Mutating a nanobody against a Chitinophaga 3-hydroxyacyl-[acyl-carrier-protein] dehydratase

Target dehydratase: MLENSFYTITQEERGDNSIAVTVRLDAGHSIFAGHFPGQPVVPGVCMMQIVKELLDKGTAQNTLLRHGSNIKFLNFIDPVKQPEVNITVQYVAQPDASWKVSANIRFGEIIFFKFQGNFISQTT

Starting nanobody (VHH): EVQLQASGGGLVQPGGSLRLSCAASGIIFSLFPMSWYRQAPGKQREVVATIFTPDLIDYQDSVEGRFTISRDMAKNTVYLQMNSLKPEDTAVYFCNADDGTLPELDYWGQGTQVTVSS

A model of the two together, with the target as the first chain:
């Protein structure tokens, strides 16, 4: 769980099939001591984990990735130079009880991360 | 210095199994997605599987259900278990931690040859 540790949500907007947030990154987080010394860069695993956490928040479910049809790391995020980013997650329920998901991380015209894929809900 | 070395290839018959290993050094292993790629003769290199976390694993459609990616954090090693191998799986297999954060990971190394012959 990265929320309220690696990042905090400062603004949140929900639609019927979407969640859009502004997050503030914790540039002092211990992850950046190892990634990378002297040059903090948000790890790709963290970007994917944040998308999952927002999807779970938007759907009120615990999900697992089933398939990533398009996963692109487009630009580095330096949390010191870019402390806030905008994240949008769109999700559409499928007949097989999965979620078709599209997500991006951006700020203004800069796109850092794009994702398209499919998630399944874990059953209790 | 980041180093990734794939091994465990070989010659197998169709329907056979192989387990590939990729030893990693010079990175904090848990902070990187780990991917297996393959390149068949005359074809472009393609991603086969990527593991971000145990909950976030992606497979190419043609290998899903047959291949399993996993990692051992204690050994800094990612594995590819390949079952039900087909002739079309014949390729050189590479590992990479490509999420765009390490420019020096442009180096693919030698890879490991997998040959599935009828």
């Amino acid at each position: 769980m990265l929320e309220n540790s690696f990042y905090t949500i400062t603004q949140e907007e929900r639609g019927d099939n979407s969640i859009a947030v502004t997050v503030r990154l914790d540039a002092g987080h211990s992850i950046f001591a190892g990634h990378f010394p002297g040059q903090p860069v948000v790890p790709g695993v963290c970007m994917m984990q944040i998308v999952k956490e927002l999807l779970d928040k938007g759907t009120a479910q615990n999900t697992l990735l089933r398939h990533g049809s398009n996963i692109k790391f487009l630009n580095f995020i330096d949390p010191v130079k870019q402390p806030e980013v905008n994240i949008t997650v769109q999700y559409v329920a499928q007949p097989d009880a999965s979620w078709k998901v599209s997500a991006n991380i951006r700020f203004g015209e800069i796109i850092f991360f794009k994702f398209q894929g499919n998630f399944i809900s874990q059953t209790t | 210095e980041v180093q990734l070395q794939a091994s465990g290839g070989g010659l197998v018959q169709p329907g056979g199994s192989l387990r590939l290993s990729c030893a990693a050094s010079g990175i904090i292993f848990s902070l990187f997605p780990m991917s297996w790629y393959r390149q068949a003769p005359g074809k472009q290199r393609e991603v086969v599987a990527t593991i971000f976390t145990p909950d976030l694993i992606d497979y190419q459609d043609s290998v899903e259900g047959r291949f399993t990616i996993s990692r051992d954090m204690a050994k800094n090693t990612v594995y590819l278990q390949m079952n039900s191998l087909k002739p079309e799986d014949t390729a050189v297999y590479f590992c990479n931690a490509d999420d765009g954060t390490l420019p020096e990971l442009d180096y693919w190394g030698q890879g490991t040859q997998v040959t599935v012959s009828s």

In the starting model, the nanobody's CDR1 and CDR3 met a target loop carrying His35 and Phe36. CDR2 covered a largely hydrophobic patch formed by target Val45 and Met48 on a helix and Leu65, Ile71 and Phe119 on strands, with His67 as a polar partner nearby. Residues are numbered sequentially along each chain, not by an antibody scheme. Every structure and binding outcome here was computed, and none was measured. Each step was compared with the parent, meaning the best design up to that point.

1. F32V/F52W/D58H/T101V changed all three CDRs. Binder Phe32 and Thr101 had rested on target His35 and Phe36, Phe52 had covered the hydrophobic patch, and Asp58 had hydrogen-bonded to target His67 and the Gly68 backbone. The variant ranked lower than the parent. It had no reliable binding pose, and the blame could not be assigned to any one mutation.

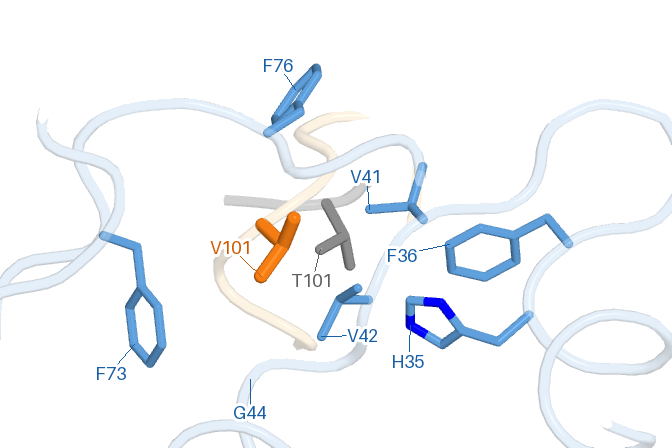
T101V near target His35, Phe36 and Val41, with the old side chain in gray, the new one in orange and target residues in blue. Throughout, dashed lines are the polar contacts of just the one model drawn; only those that persist from model to model count as bonds in the text.

2. L56P/D99S replaced a leucine nestled among target Met48, Lys52, Leu65 and Phe119, and an aspartate hydrogen-bonded to the backbone of target Gly44. The calculation disfavored the pair and could not place the nanobody with confidence. Proline may have cost hydrophobic contact or strained CDR2, though its effect was not separated from the serine's.

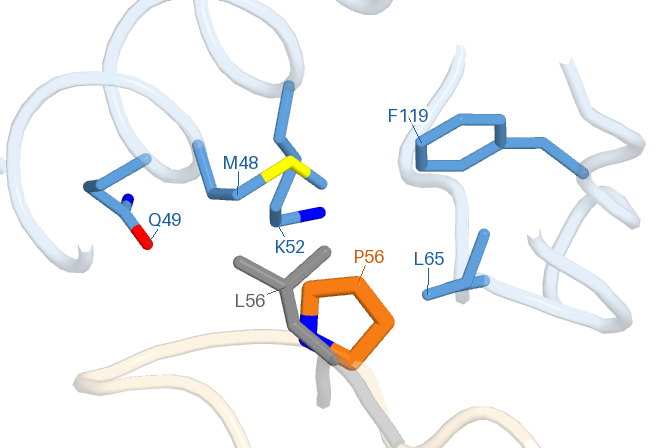
L56P laid onto the parent's pose, among target Met48, Lys52, Leu65 and Phe119.

3. F52L/I57V shrank two CDR2 side chains. Binder Phe52 had lain against target Val45, Met48 and Ile71, while Ile57 only grazed target Leu65 and Arg66. Predicted affinity fell. No dependable pose emerged, but leucine may have filled the patch less fully than a ring.

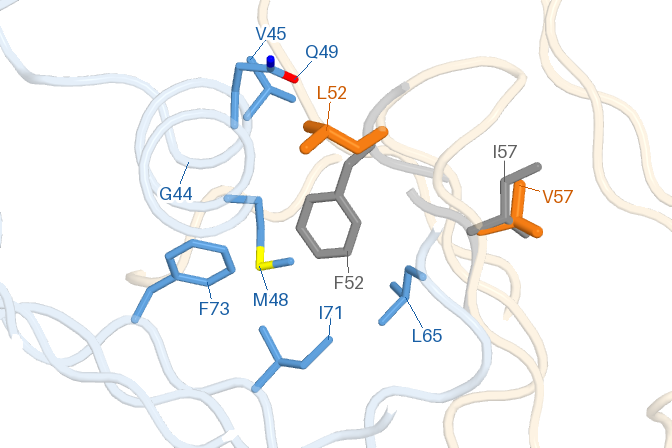
F52L/I57V overlaid on the parent's pose, with target Val45, Met48, Leu65 and Ile71.

4. F52Y added just a hydroxyl to the ring that touched target Val45, Met48 and Ile71. It was predicted to be harmful, and the pose became uncertain. In this parent, the hydroxyl may have been pushed into nonpolar surroundings without a hydrogen-bond partner.

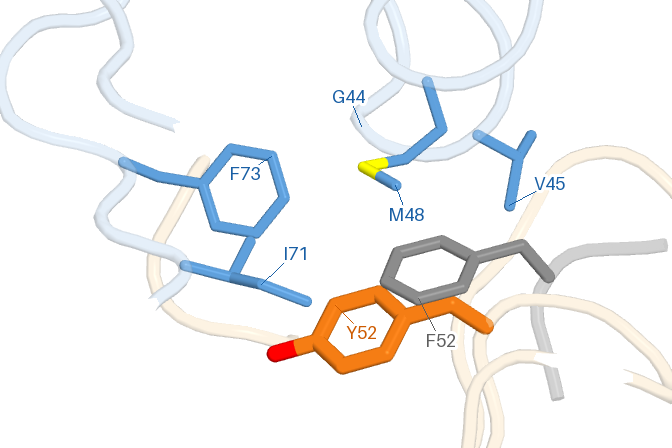
F52Y beside target Val45, Met48, Ile71 and Phe73.

5. L31F/T53A/D58N/Y59F altered CDR1 and CDR2. Binder Leu31 had leaned on target Ile31 and His35, Thr53 had brushed target Gln49, and both Asp58 and the Tyr59 backbone had hydrogen-bonded to target His67. The set was inferior by the score and gave no trustworthy pose. Losing the charge beside His67 was one possible cause among several.

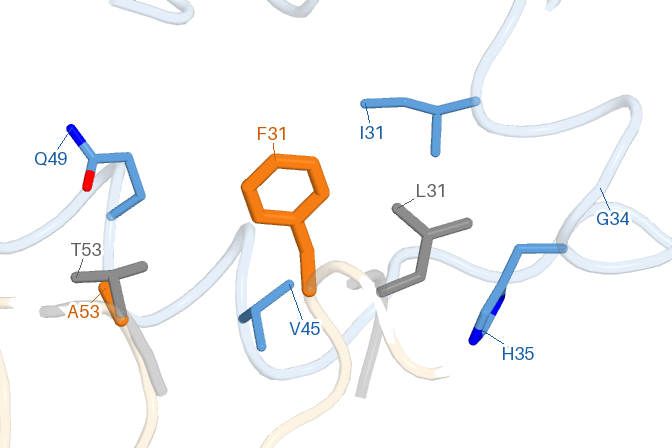
L31F/T53A laid onto the parent's pose, near target Ile31, His35 and Gln49.

6. D99F put an aromatic ring where the binder's aspartate had bonded to the target Gly44 backbone and touched Phe73. This ranked lower, with the binding mode unresolved. Phenylalanine cannot accept that hydrogen bond, and any extra hydrophobic contact apparently failed to compensate.

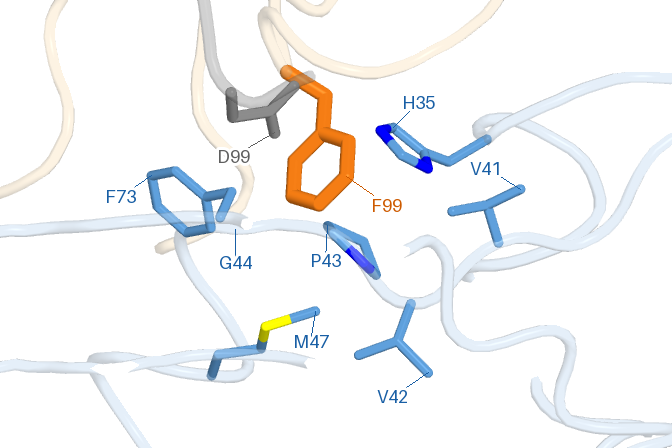
D99F among target His35, Pro43, Gly44 and Phe73.

7. F52I/T53K exchanged the ring on the hydrophobic patch for a branched side chain, and the threonine skimming target Gln49 for a long, charged one. The pair was predicted to be harmful. Without a credible pose, poorer coverage of the patch and an awkwardly placed lysine both remained possible explanations.

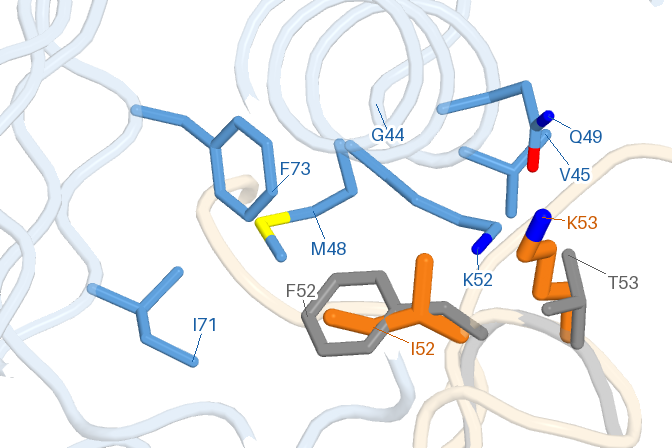
F52I/T53K overlaid on the parent's pose, with target Val45, Met48, Gln49 and Lys52.

8. L31E/F52D introduced acids where the binder had contacted target Ile31 and His35, and Val45, Met48 and Ile71, respectively. Predicted affinity fell, and no clear pose remained. Burying carboxylates against mostly nonpolar surfaces is costly, which probably contributed.

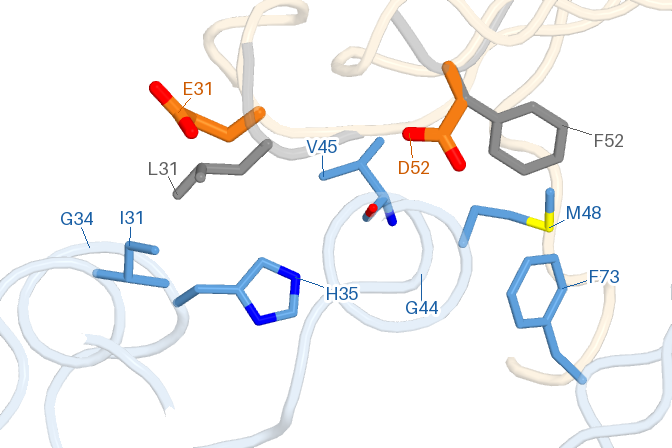
L31E/F52D laid onto the parent's pose, near target Ile31, His35, Val45 and Met48.

9. P33Y/I57Y/D99I/T101N replaced binder Pro33 on target Val45, Ile57 at the fringe of Leu65 and Arg66, Asp99 on Gly44 and Phe73, and Thr101 on His35, Phe36 and Val41. The calculation disfavored the combination. With so many changes and no reliable geometry, the contacts offered no explanation.

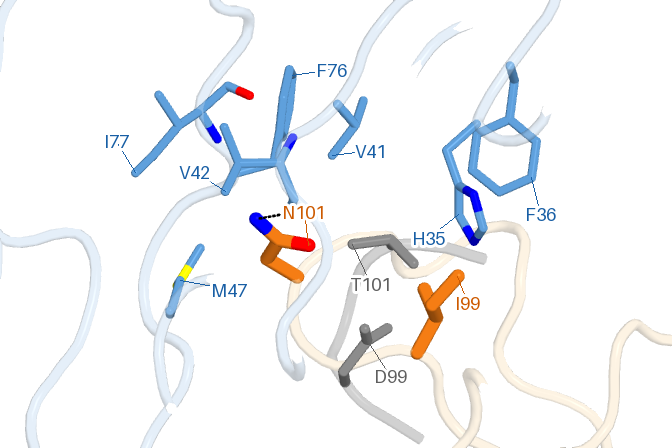
D99I/T101N near target His35, Phe36, Val41 and Phe76.

10. F32L/D55V removed the ring lying on target His35 and Phe36, and changed an aspartate that touched target Leu64 and shared a backbone hydrogen bond with Leu65. The parent remained superior by the score, and the variant's placement was uncertain. Lost aromatic contact or a CDR2 turn ill suited to valine could have been responsible.

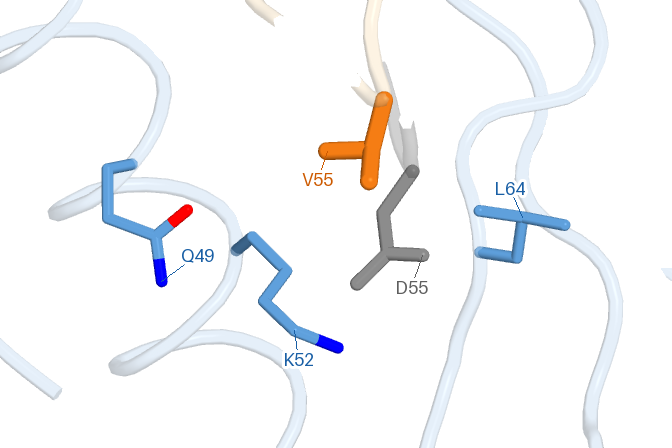
D55V beside target Gln49, Lys52 and Leu64.

11. F32Y/D99Y placed tyrosines where the binder had met target His35 and Phe36, and Gly44 and Phe73. The result ranked lower and lacked a convincing pose. Losing the aspartate's hydrogen bond may have mattered, but this step could not separate the two mutations.

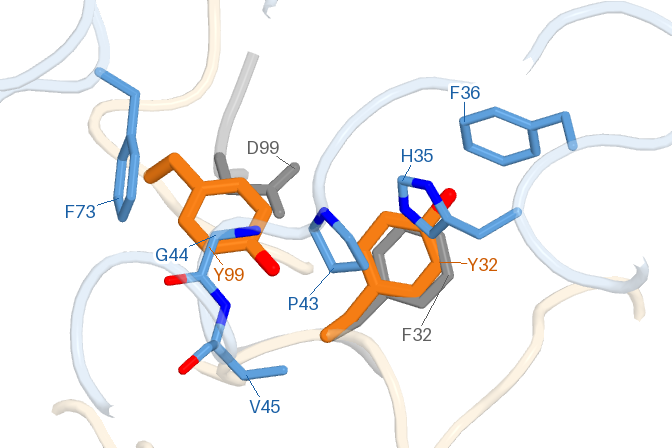
F32Y/D99Y overlaid on the parent's pose, with target His35, Phe36, Gly44 and Phe73.

12. D99Y alone replaced the aspartate bonded to target Gly44, leaving binder Phe32 intact. It too was predicted to be harmful, again without a settled pose. Together with D99F, this suggested that a large ring was a poor substitute for a small polar group here.

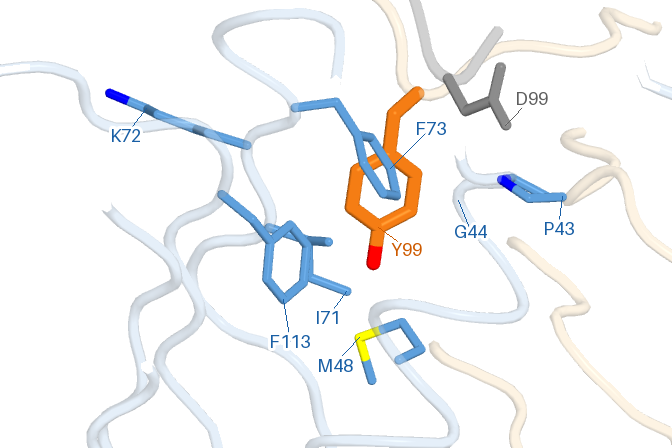
D99Y laid onto the parent's pose, near target Pro43, Gly44, Ile71 and Phe73.

13. D58R reversed the charge of the residue hydrogen-bonded to target His67 and the Gly68 backbone. Predicted affinity fell, so the starting design was still the parent. The pose was unreliable, but a long hydrogen-bond donor probably could not stand in for a short acceptor.

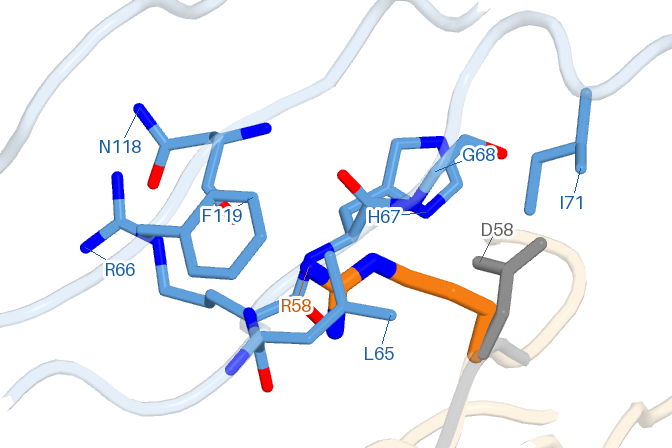
D58R overlaid on the parent's pose, beside target Arg66, His67 and Gly68.

14. F52Y/I57L/T101S/E104G changed binder Phe52 on the hydrophobic patch, Ile57 at its edge, Thr101 on target His35, Phe36 and Val41, and Glu104, which had no consistent target contact. This combination ranked higher and became the parent. Tyr52 now lay against target Met48 and Leu65, Ser101 met target Pro43, and binder Thr53 gained a hydrogen bond to target Gln49. Leu57 stayed peripheral and Gly104 made no steady contact, while binder Asp58 lost its packing against Gly68 and Tyr59 its bond to His67. Since F52Y alone had been disfavored, the accompanying mutations may have allowed a shifted fit that accommodated tyrosine, but none could be credited individually.

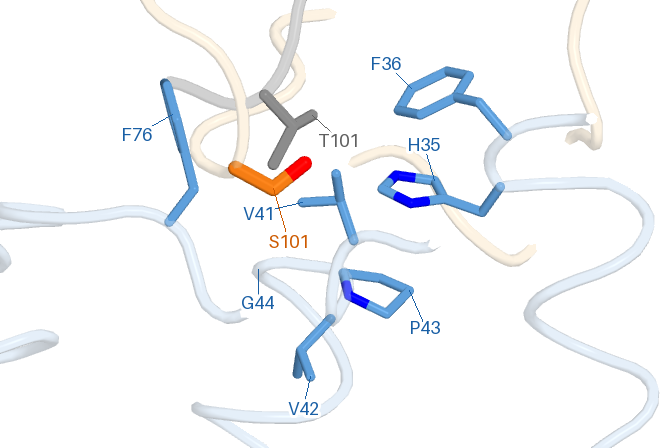
T101S among target His35, Phe36, Val41 and Pro43.

15. I28P/P33M changed two CDR1 residues, Ile28 on target Gly34 and Pro33 on target Val45. The calculation favored the pair, and both were carried forward. Met33 reached target Phe73 as well as Val45, whereas Pro28 only skimmed Gly34. Binder Asp99 gained a backbone-to-backbone hydrogen bond with target Gly44, and Asp55 lost its contacts with target Leu64 and Leu65. Methionine's flexible, nonpolar reach may have helped, as might the relocated proline's effect on loop shape.

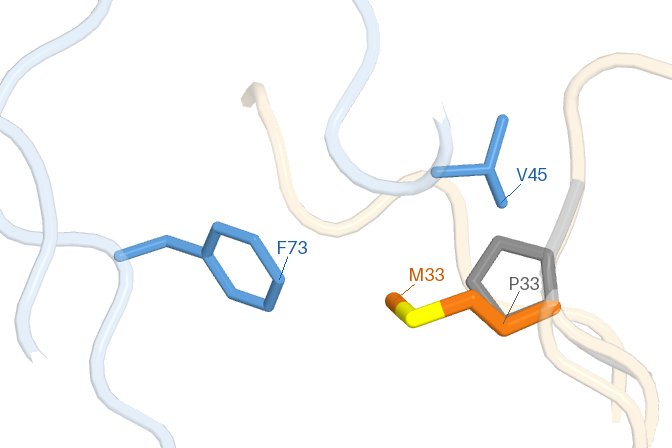
P33M beside target Val45 and Phe73.

16. S101Q lengthened a serine that, in this parent, made only glancing contact with target His35, Val41, Val42, Pro43, Gly44 and Phe76. Predicted affinity rose, and the mutation was kept. Gln101 fitted against target Val41, Pro43 and Phe76 and hydrogen-bonded to the Val42 backbone. Binder Met33 shifted from target Val45 to Gly44, and Asp99 lost its recent backbone bond. Glutamine seemed long enough to pack along the loop while bringing its amide to a backbone partner.

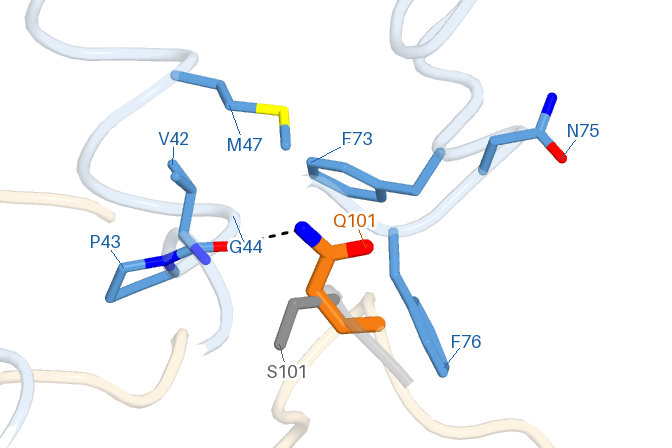
S101Q near target Val42, Pro43, Gly44 and Phe76.

The best design came from step 16, carried I28P/P33M/F52Y/I57L/T101Q/E104G, and ranked far higher than the start, with a confidently predicted interface: EVQLQASGGGLVQPGGSLRLSCAASGIPFSLFMMSWYRQAPGKQREVVATIYTPDLLDYQDSVEGRFTISRDMAKNTVYLQMNSLKPEDTAVYFCNADDGQLPGLDYWGQGTQVTVSS

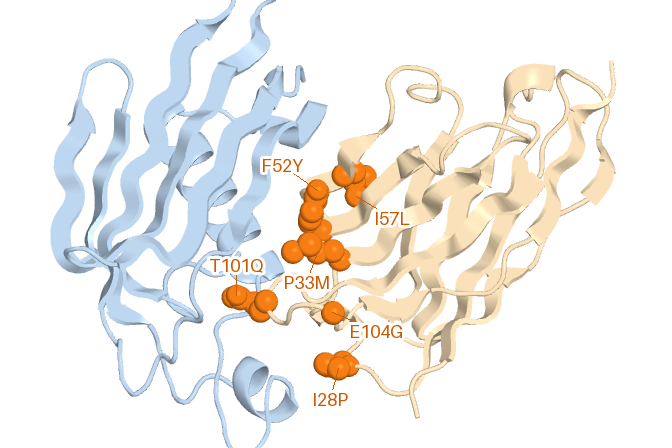
The final complex, with the target in pale blue, the binder in pale orange and side chains that differ from the start as orange spheres.

Against this target, the predictions favored hydrophobic coverage bordered by hydrogen bonds. Binder Tyr52 and Leu56 supplied an aromatic and an aliphatic side chain over target Met48 and Leu65, although tyrosine was favored only alongside other mutations. Short polar residues lined the edge, with binder Thr53 and Asp55 bonding to target Gln49, and Asp58 to His67 and the Gly68 backbone.

Toward the target's loops, the favored design used nonpolar side chains at binder Leu31, on Ile31, His35 and Pro43, at Met33, on Gly44 and Phe73, and at Leu102, on Phe36 and Phe76. Binder Asp99 ended up hydrogen-bonded to target His35. A long, neutral polar residue suited position 101, where glutamine over serine was the only gain isolated to one mutation.

The calculations argued most directly against aromatic rings at binder position 99 and arginine at 58. Variants with aliphatic or acidic residues at 52, proline at 56, or a replacement for Phe32 were also disfavored, but those warnings were less certain because each came with other mutations.